# Interface substitutions in a minibinder against a GTP-binding protein

The target is a GTP-binding protein, with the sequence: MPANLPPQYFEAEKTCRLAKRPEEKIAALEEMLAIMPKHKGTDHLRAELRGRIAKLTQLATKKSGVHRASMAIEKEGAAQ

The starting minibinder has the sequence: QQQMAQLSAQEQQALTDEIDRLRKQYYQASGEDQRKIMRQIFEAAIKILPQLEKLAEEYFKEGPDDPDLVFFKITMAMADAAANQ

In silico complex, binder last:
Amino acid sequence: MPANLPPQYFEAEKTCRLAKRPEEKIAALEEMLAIMPKHKGTDHLRAELRGRIAKLTQLATKKSGVHRASMAIEKEGAAQ
Amino acid sequence: QQQMAQLSAQEQQALTDEIDRLRKQYYQASGEDQRKIMRQIFEAAIKILPQLEKLAEEYFKEGPDDPDLVFFKITMAMADAAANQ
């Protein structure tokens, strides 16, 4: 069944589509993920969002011209 | 010349606006009307990005999956194409 997404999801999705910088796209995708209801009907969409965020984060790291981000510190890095 | 998208920038913008309008109508509709609207969305989206025809076939052949996943995939394909220009 549909996820019954609120209007804020649509606005964040539009922001992602129109954003020029990876940081802005990532922030919009994270907002979409936070807004999205969490149930079996959204499991695949949530997985796609997380995967897209990871890919954009990796691309943003490569554009910095550094291979230093050998994925040593993932996401928040709070554990280390 | 315009073989990549076969559309001018103005036509692509108009189709994108139409897709946004149709999405709003999709959430206001129910049942079989939603399926008709999704077909219209794919028709417009395929004119912009012909590669989306495969996604449309999967959507209508496998039965209703999550339409919001479908909208997300369409939106990301458009965003990726714009970023590569």
């Amino acid at each position: 069944m549909p996820a019954n997404l609120p209007p804020q999801y649509f606005e964040a999705e539009k922001t992602c589509r129109l954003a020029k910088r990876p940081e802005e796209k990532i922030a919009a995708l994270e907002e979409m993920l936070a807004i999205m209801p969490k149930h079996k009907g959204t499991d695949h969409l949530r997985a796609e969002l997380r995967g897209r965020i990871a890919k954009l984060t990796q691309l943003a790291t490569k554009k910095s011209g550094v291979h230093r981000a050998s994925m040593a510190i993932e996401k928040e890095g709070a554990a280390q | 010349q315009q073989q990549m998208a076969q559309l001018s920038a103005q036509e692509q913008q108009a189709l994108t606006d139409e897709i946004d309008r149709l999405r709003k109508q999709y959430y206001q509709a129910s049942g079989e009307d939603q399926r008709k609207i999704m077909r219209q969305i794919f028709e417009a989206a395929i004119k912009i990005l012909p590669q989306l025809e495969k996604l449309a076939e999967e959507y209508f052949k496998e039965g209703p999956d999550d339409p919001d996943l479908v909208f997300f995939k369409i939106t990301m394909a458009m965003a990726d194409a714009a970023a590569n220009q």

All structures and binding outcomes described here are computational predictions, not measurements.

## The contact faces of helices 1 and 4

The first variant combines D66S and F72W in the binder. In the starting design, which is the initial baseline, loop residue D66 grazes target G41 and L45, while F72 on helix 4 nestles among target L29, M32, L45, E48, L49 and R52. Against the target, the pair makes for a worse predicted binder and is set aside. No reliable pose emerges. Tryptophan may be too bulky for this largely hydrophobic pocket, although its effect cannot be separated from that of D66S.

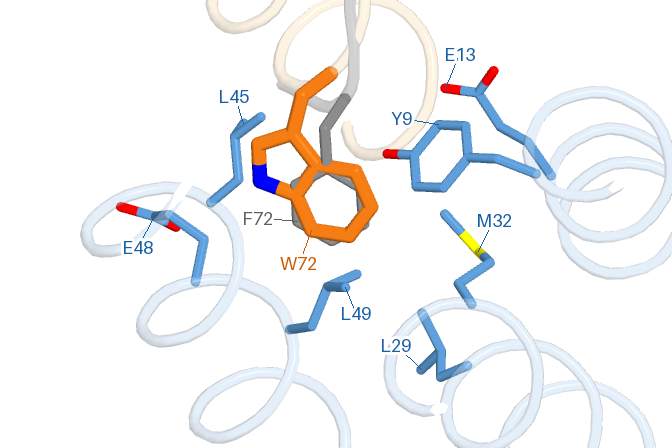
F72W among target residues including L29, M32, L45 and L49, with the old side chain in gray, the new one in orange and the target's residues in blue. Dashes in these pictures mark polar contacts in a single prediction; the text follows the consensus of the predictions, so the two can differ.

D20N alters a helix 1 aspartate that forms a salt bridge with target R17. Versus the baseline, it is predicted to bind worse, and its placement is uncertain. Asparagine keeps nearly the same shape without the charge, which suggests that the charge pairing matters. D20 stays.

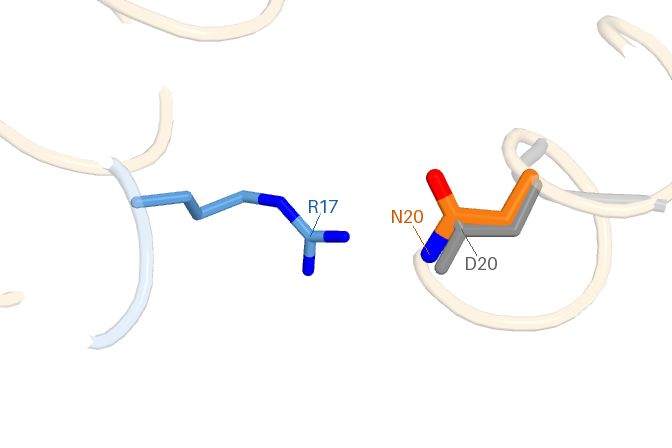
D20N beside target R17, with the variant laid onto the earlier design's pose.

Further along helix 1, Y27M replaces a tyrosine that rests against target F10. This variant is expected to associate less readily than the baseline and is dropped. It has no well-defined pose, but a flexible methionine plausibly matches the target's phenyl ring less well than another aromatic ring does.

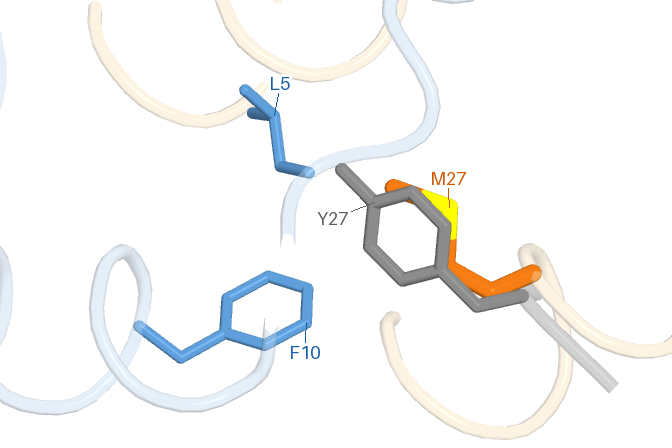
Y27M near target L5 and F10, superimposed on the earlier pose.

Y27L and F72D together change the binder's contact with target F10 and its residue in the hydrophobic pocket. They make for a worse binder in the prediction, with no dependable pose, and neither is kept. Burying a carboxylate among leucines and methionine, close to target E48, is probably costly, and losing the tyrosine ring may add to the penalty.

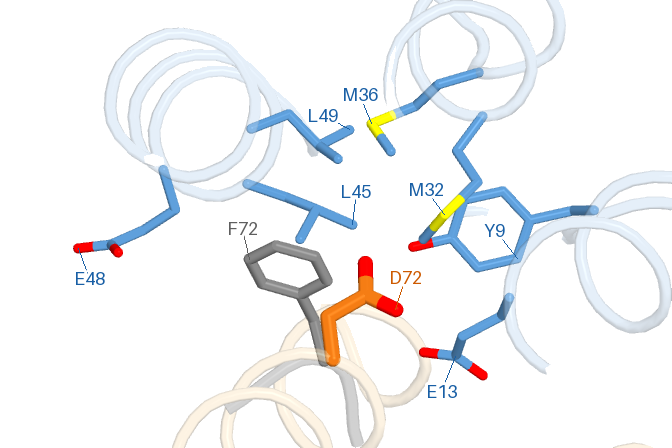
F72D with target M32, L45, E48 and L49, superimposed on the earlier pose.

L69F and F71K both lie on helix 4, where L69 leans on target H44, L45 and E48 and F71 has no persistent target contact. Predicted binding is worse than the baseline's, so both are discarded. The complex is poorly defined. Phenylalanine could crowd the leucine's site, or lysine could disturb the binder's own packing.

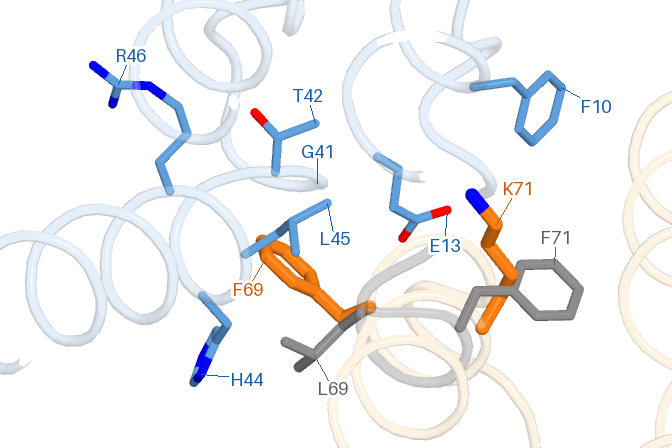
L69F and F71K with target F10, E13, H44 and L45, overlaid on the earlier pose.

D66F changes the loop residue that skims target G41 and L45, and T75I changes a helix 4 threonine lying against target E13 and R17. The variant is computed to associate less readily, and the baseline stands. No clear pose is found. Both substitutions put hydrophobic groups in place of polar ones, which may be unwelcome between the target's charged side chains in particular.

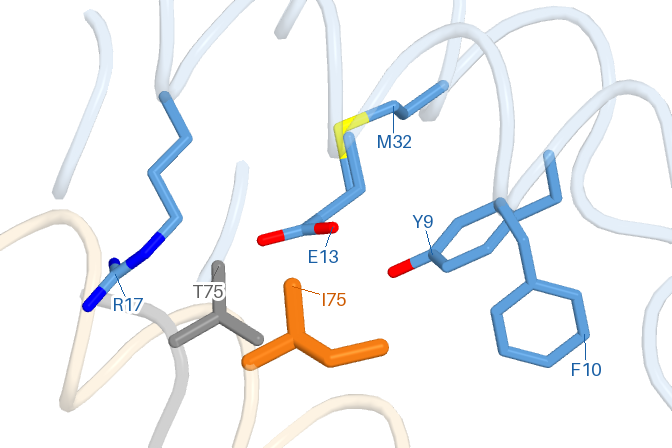
T75I with target Y9, F10, E13, R17 and M32.

D66E and F72Y lengthen the binder's loop acid near target G41 and L45 and add a hydroxyl to its ring in the pocket. The pair makes for a worse modelled binder and is not retained. Its pose is unresolved. The pocket may offer neither room nor a partner for the hydroxyl, though D66E could also be responsible.

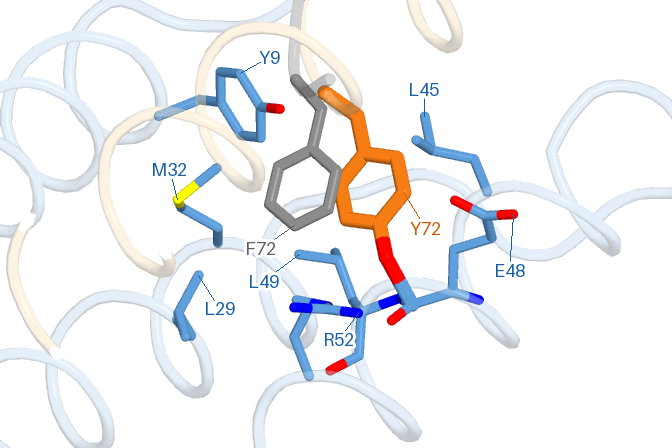
F72Y among target L29, M32, L45, L49 and R52.

## Around target F10, E13 and R17

T75N and M78I alter helix 4, where T75 touches target E13 and R17 and M78 makes no lasting contact. Versus the baseline, the pair is predicted to bind better, and both substitutions are carried forward. N75 hydrogen-bonds to target E13 and R17 while still packing against them, and binder Q12 gains a hydrogen bond to the backbone of target R17. I78 stays clear of the target. A compact polar residue without threonine's beta branch may suit position 75, although M78I could contribute indirectly.

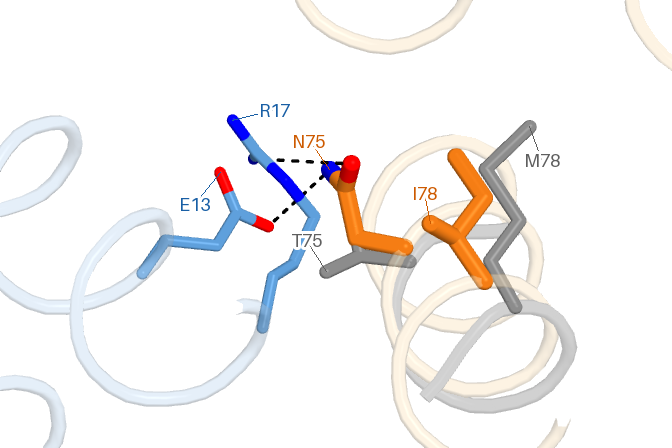
T75N and M78I with target E13 and R17.

M76D and A79W follow on the same helix, where M76 contacts target C16 and R52 and A79 contacts target R17. This variant is expected to associate far less readily than the baseline and is rejected. With no trustworthy pose, the cause is open: aspartate lacks methionine's nonpolar reach, and tryptophan may not fit where alanine sits.

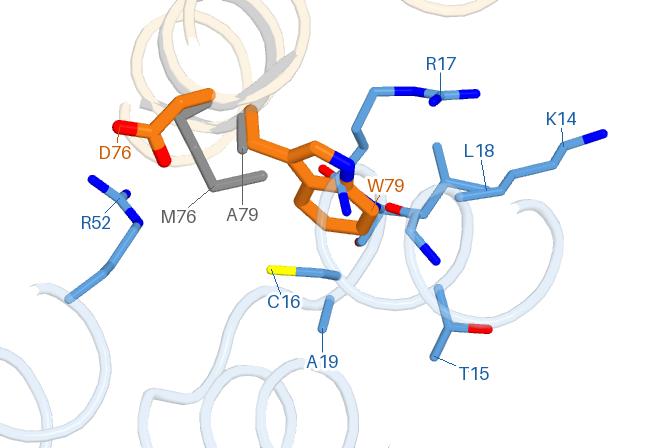
M76D and A79W near target C16, R17 and R52, overlaid on the earlier pose.

R23E reverses the charge of a helix 1 residue that lies on target F10 and forms a salt bridge with target E13, while A79S adds a hydroxyl beside target R17. Together they make for a far worse predicted binder, and neither is adopted. No convincing complex is obtained. Repulsion between the new glutamate and target E13 is the likeliest explanation, though R23E is not tested alone.

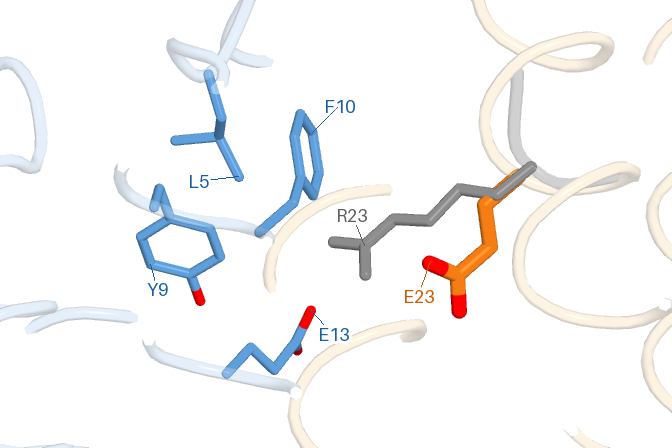
R23E with target L5, Y9, F10 and E13, superimposed on the earlier pose.

T16V changes a helix 1 residue that touches target R17, and N75S shortens the binder side chain that hydrogen-bonds to target E13 and R17. The pair is predicted to bind about as well as the baseline, which remains unchanged. V16 only brushes target R17, S75 packs against target E13 without the hydrogen bonds, and binder Q12 loses its bond to the target backbone. Those bonds therefore seem dispensable, and small size and polarity may be what matters at position 75.

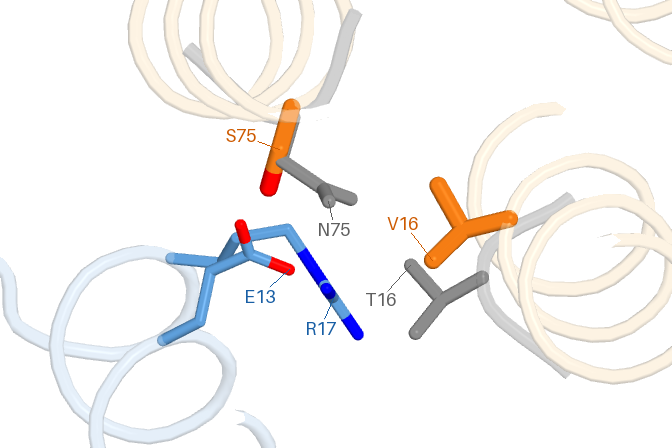
T16V and N75S with target E13 and R17.

E18R and K24M replace helix 1 residues that have no regular contact with the target. The variant is computed to associate more readily and becomes the baseline. M24 now lies against target F10, while R18 finds no partner. The binder meanwhile loses the Q12 hydrogen bond and T16 packing at target R17, along with N75 packing at target E13. Extra nonpolar cover for F10 plausibly outweighs these losses, although E18R may share the credit.

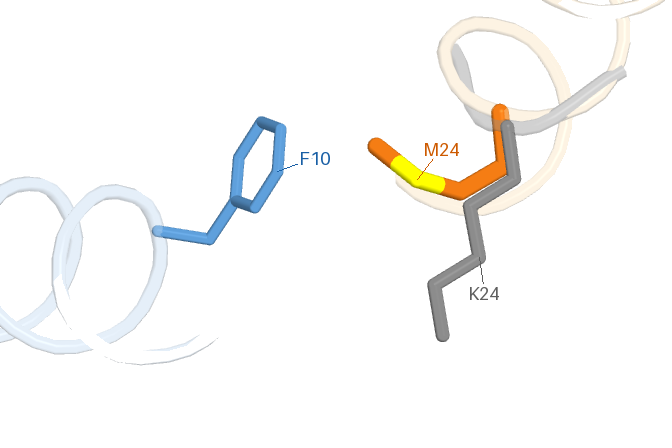
K24M beside target F10.

## The loop, helix 4 and the interface margins

P64G replaces a loop proline that does not engage the target, and K73R replaces a helix 4 lysine that only just reaches target E48. The pair makes for a better predicted binder, and both join the baseline. R73 packs against target E48 and forms a salt bridge with it. Binder D66 gains a hydrogen bond to target H44, and binder D68 recovers one to the backbone of target A3. Arginine's broad charged group may engage the glutamate better, a more flexible loop may settle closer to the target, or both may help.

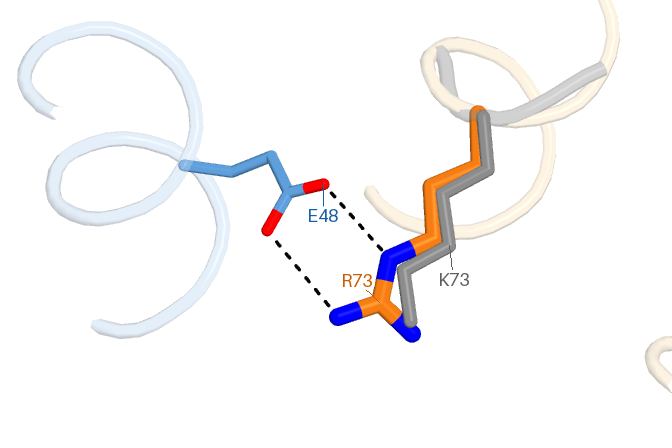
K73R beside target E48.

L69N puts an amide in place of the helix 4 leucine that sits against target L45 and E48. Versus the baseline, it is predicted to bind far worse, so leucine stays. N69 hydrogen-bonds to the backbone of target H44, and binder D66 gains packing with that histidine. However, the leucine's contacts vanish, as does the contact between binder M24 and target F10. A new hydrogen bond apparently cannot replace nonpolar packing here.

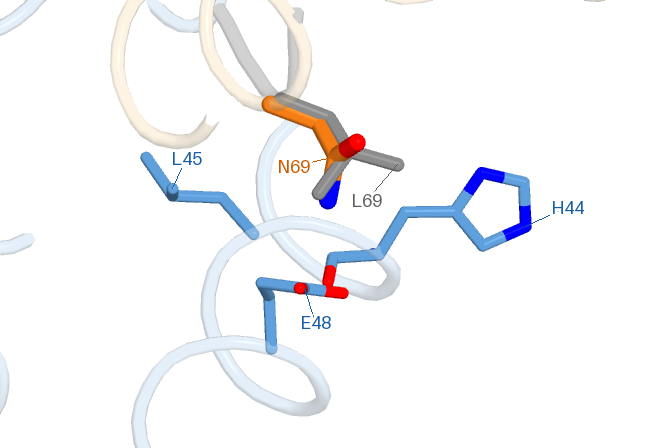
L69N with target H44, L45 and E48.

M76Y introduces a ring where the helix 4 methionine meets target C16 and R52. The variant is expected to associate far less readily than the baseline and is discarded. It cannot be placed reliably. Because the substitution comes alone, it suggests that this site accommodates a slender, flexible chain much better than a rigid aromatic one.

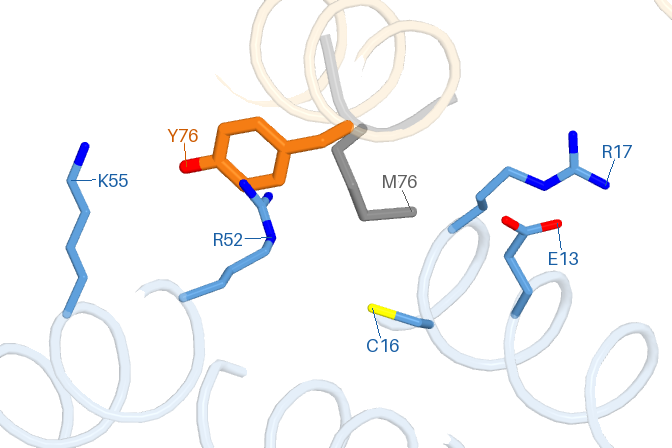
M76Y near target C16, R17 and R52, overlaid on the earlier pose.

Y27R changes the helix 1 tyrosine, now touching target P2 and F10, and D80T changes the helix 4 aspartate that forms a salt bridge with target R52. They make for a far worse modelled binder, without a settled pose, and the baseline holds. The loss of the aromatic contact, the charge pair or both could account for this.

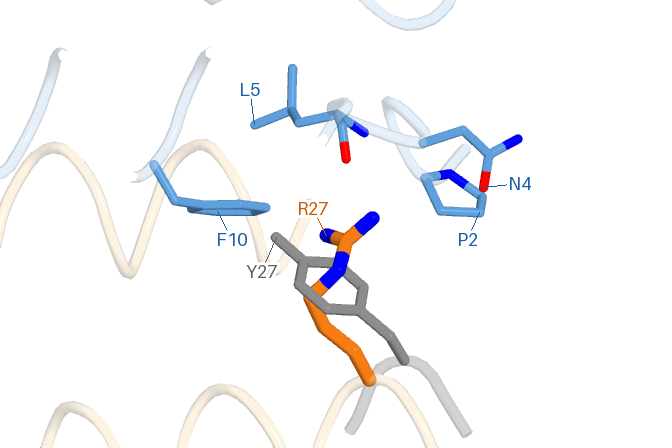
Y27R with target P2, N4, L5 and F10.

D65K reverses the charge of a binder loop residue that has no sustained target contact. Versus the baseline, it is predicted to bind better and is kept. K65 also stays out of steady contact, so the contacts do not explain the gain. An effect on loop conformation or longer-range electrostatics is possible.

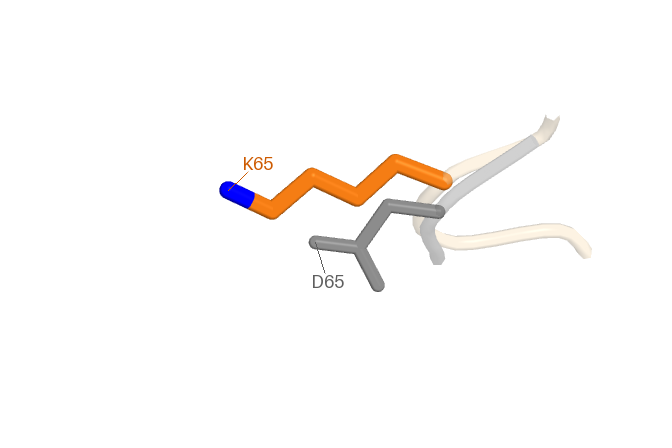
D65K, with no target residue close enough to be drawn.

Q10A on helix 1 and E62N on helix 3 likewise alter residues with no regular partner on the target. The variant is computed to associate less readily than the baseline and is dropped. Neither new residue engages the target, but binder T16 regains contact with target R17 while binder D68 loses its packing against target A3. These shifts offer no clear explanation.

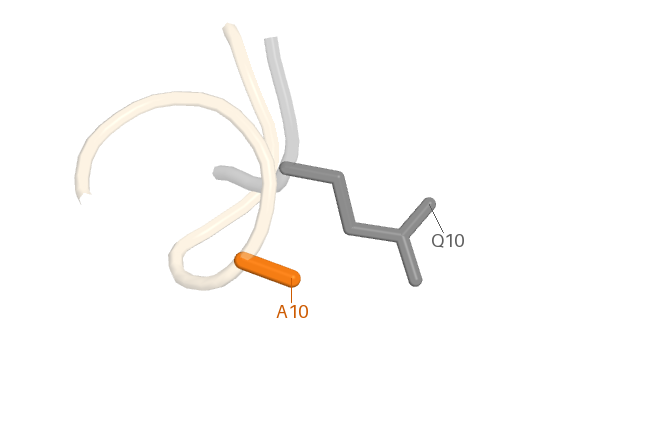
Q10A, with no target residue near enough to be shown.

M76V and D80V place valines on helix 4, where M76 contacts target C16, R17 and R52 and D80 pairs with target R52. Against the target, they make for a far worse predicted binder, and neither is retained. No credible pose results. Valine probably falls short of methionine's reach, cannot form the salt bridge and may weaken the helix, but these effects are not separated.

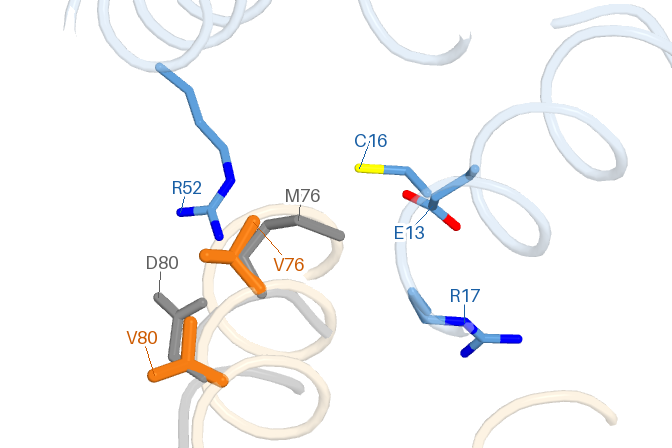
M76V and D80V with target E13, C16, R17 and R52, superimposed on the earlier pose.

## The interface as a whole

The best design overall carries E18R, K24M, P64G, D65K, K73R, T75N and M78I. It is predicted to bind far better than the starting design, and its interface is modelled with confidence.

Its sequence is: QQQMAQLSAQEQQALTDRIDRLRMQYYQASGEDQRKIMRQIFEAAIKILPQLEKLAEEYFKEGGKDPDLVFFRINMAIADAAANQ

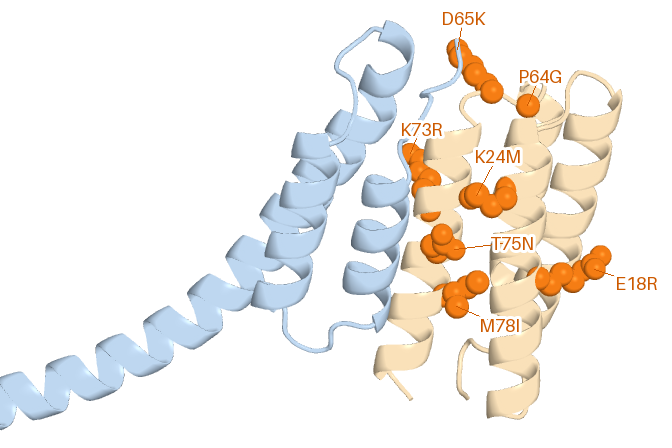
The whole final complex, with the target in pale blue, the binder in pale orange and the side chains that differ from the start as orange spheres.

The predictions favor a closely fitted nonpolar face on binder helix 4: leucine at 69 against target L45 and E48, phenylalanine at 72 in the pocket lined by target L29, M32, L45 and L49, and methionine at 76 against target C16, R17 and R52. On helix 1 they favor tyrosine at 27, probably helped by methionine at 24, to cover target F10.

Around these contacts they favor complementary charges, pairing binder D20 with target R17, binder R23 with target E13, binder R73 with target E48, and binder D80 with target R52. A small polar residue such as asparagine or serine appears to suit binder position 75, and alanine fits at 79. The preferred binder loop carries G64 and K65, with D66 and the nearby D68 hydrogen-bonding to target H44 and the backbone of target A3, respectively.

The clearest changes to avoid in the binder, each predicted to weaken binding on its own, are neutralizing D20, exchanging the Y27 ring for methionine, making L69 polar and placing tyrosine at 76. Paired substitutions argue more tentatively against a larger or more polar residue at 72, an acid at 23, bulk at 69 or 79, a hydrophobic residue at 75, a short side chain at 76 and loss of the acid at 80.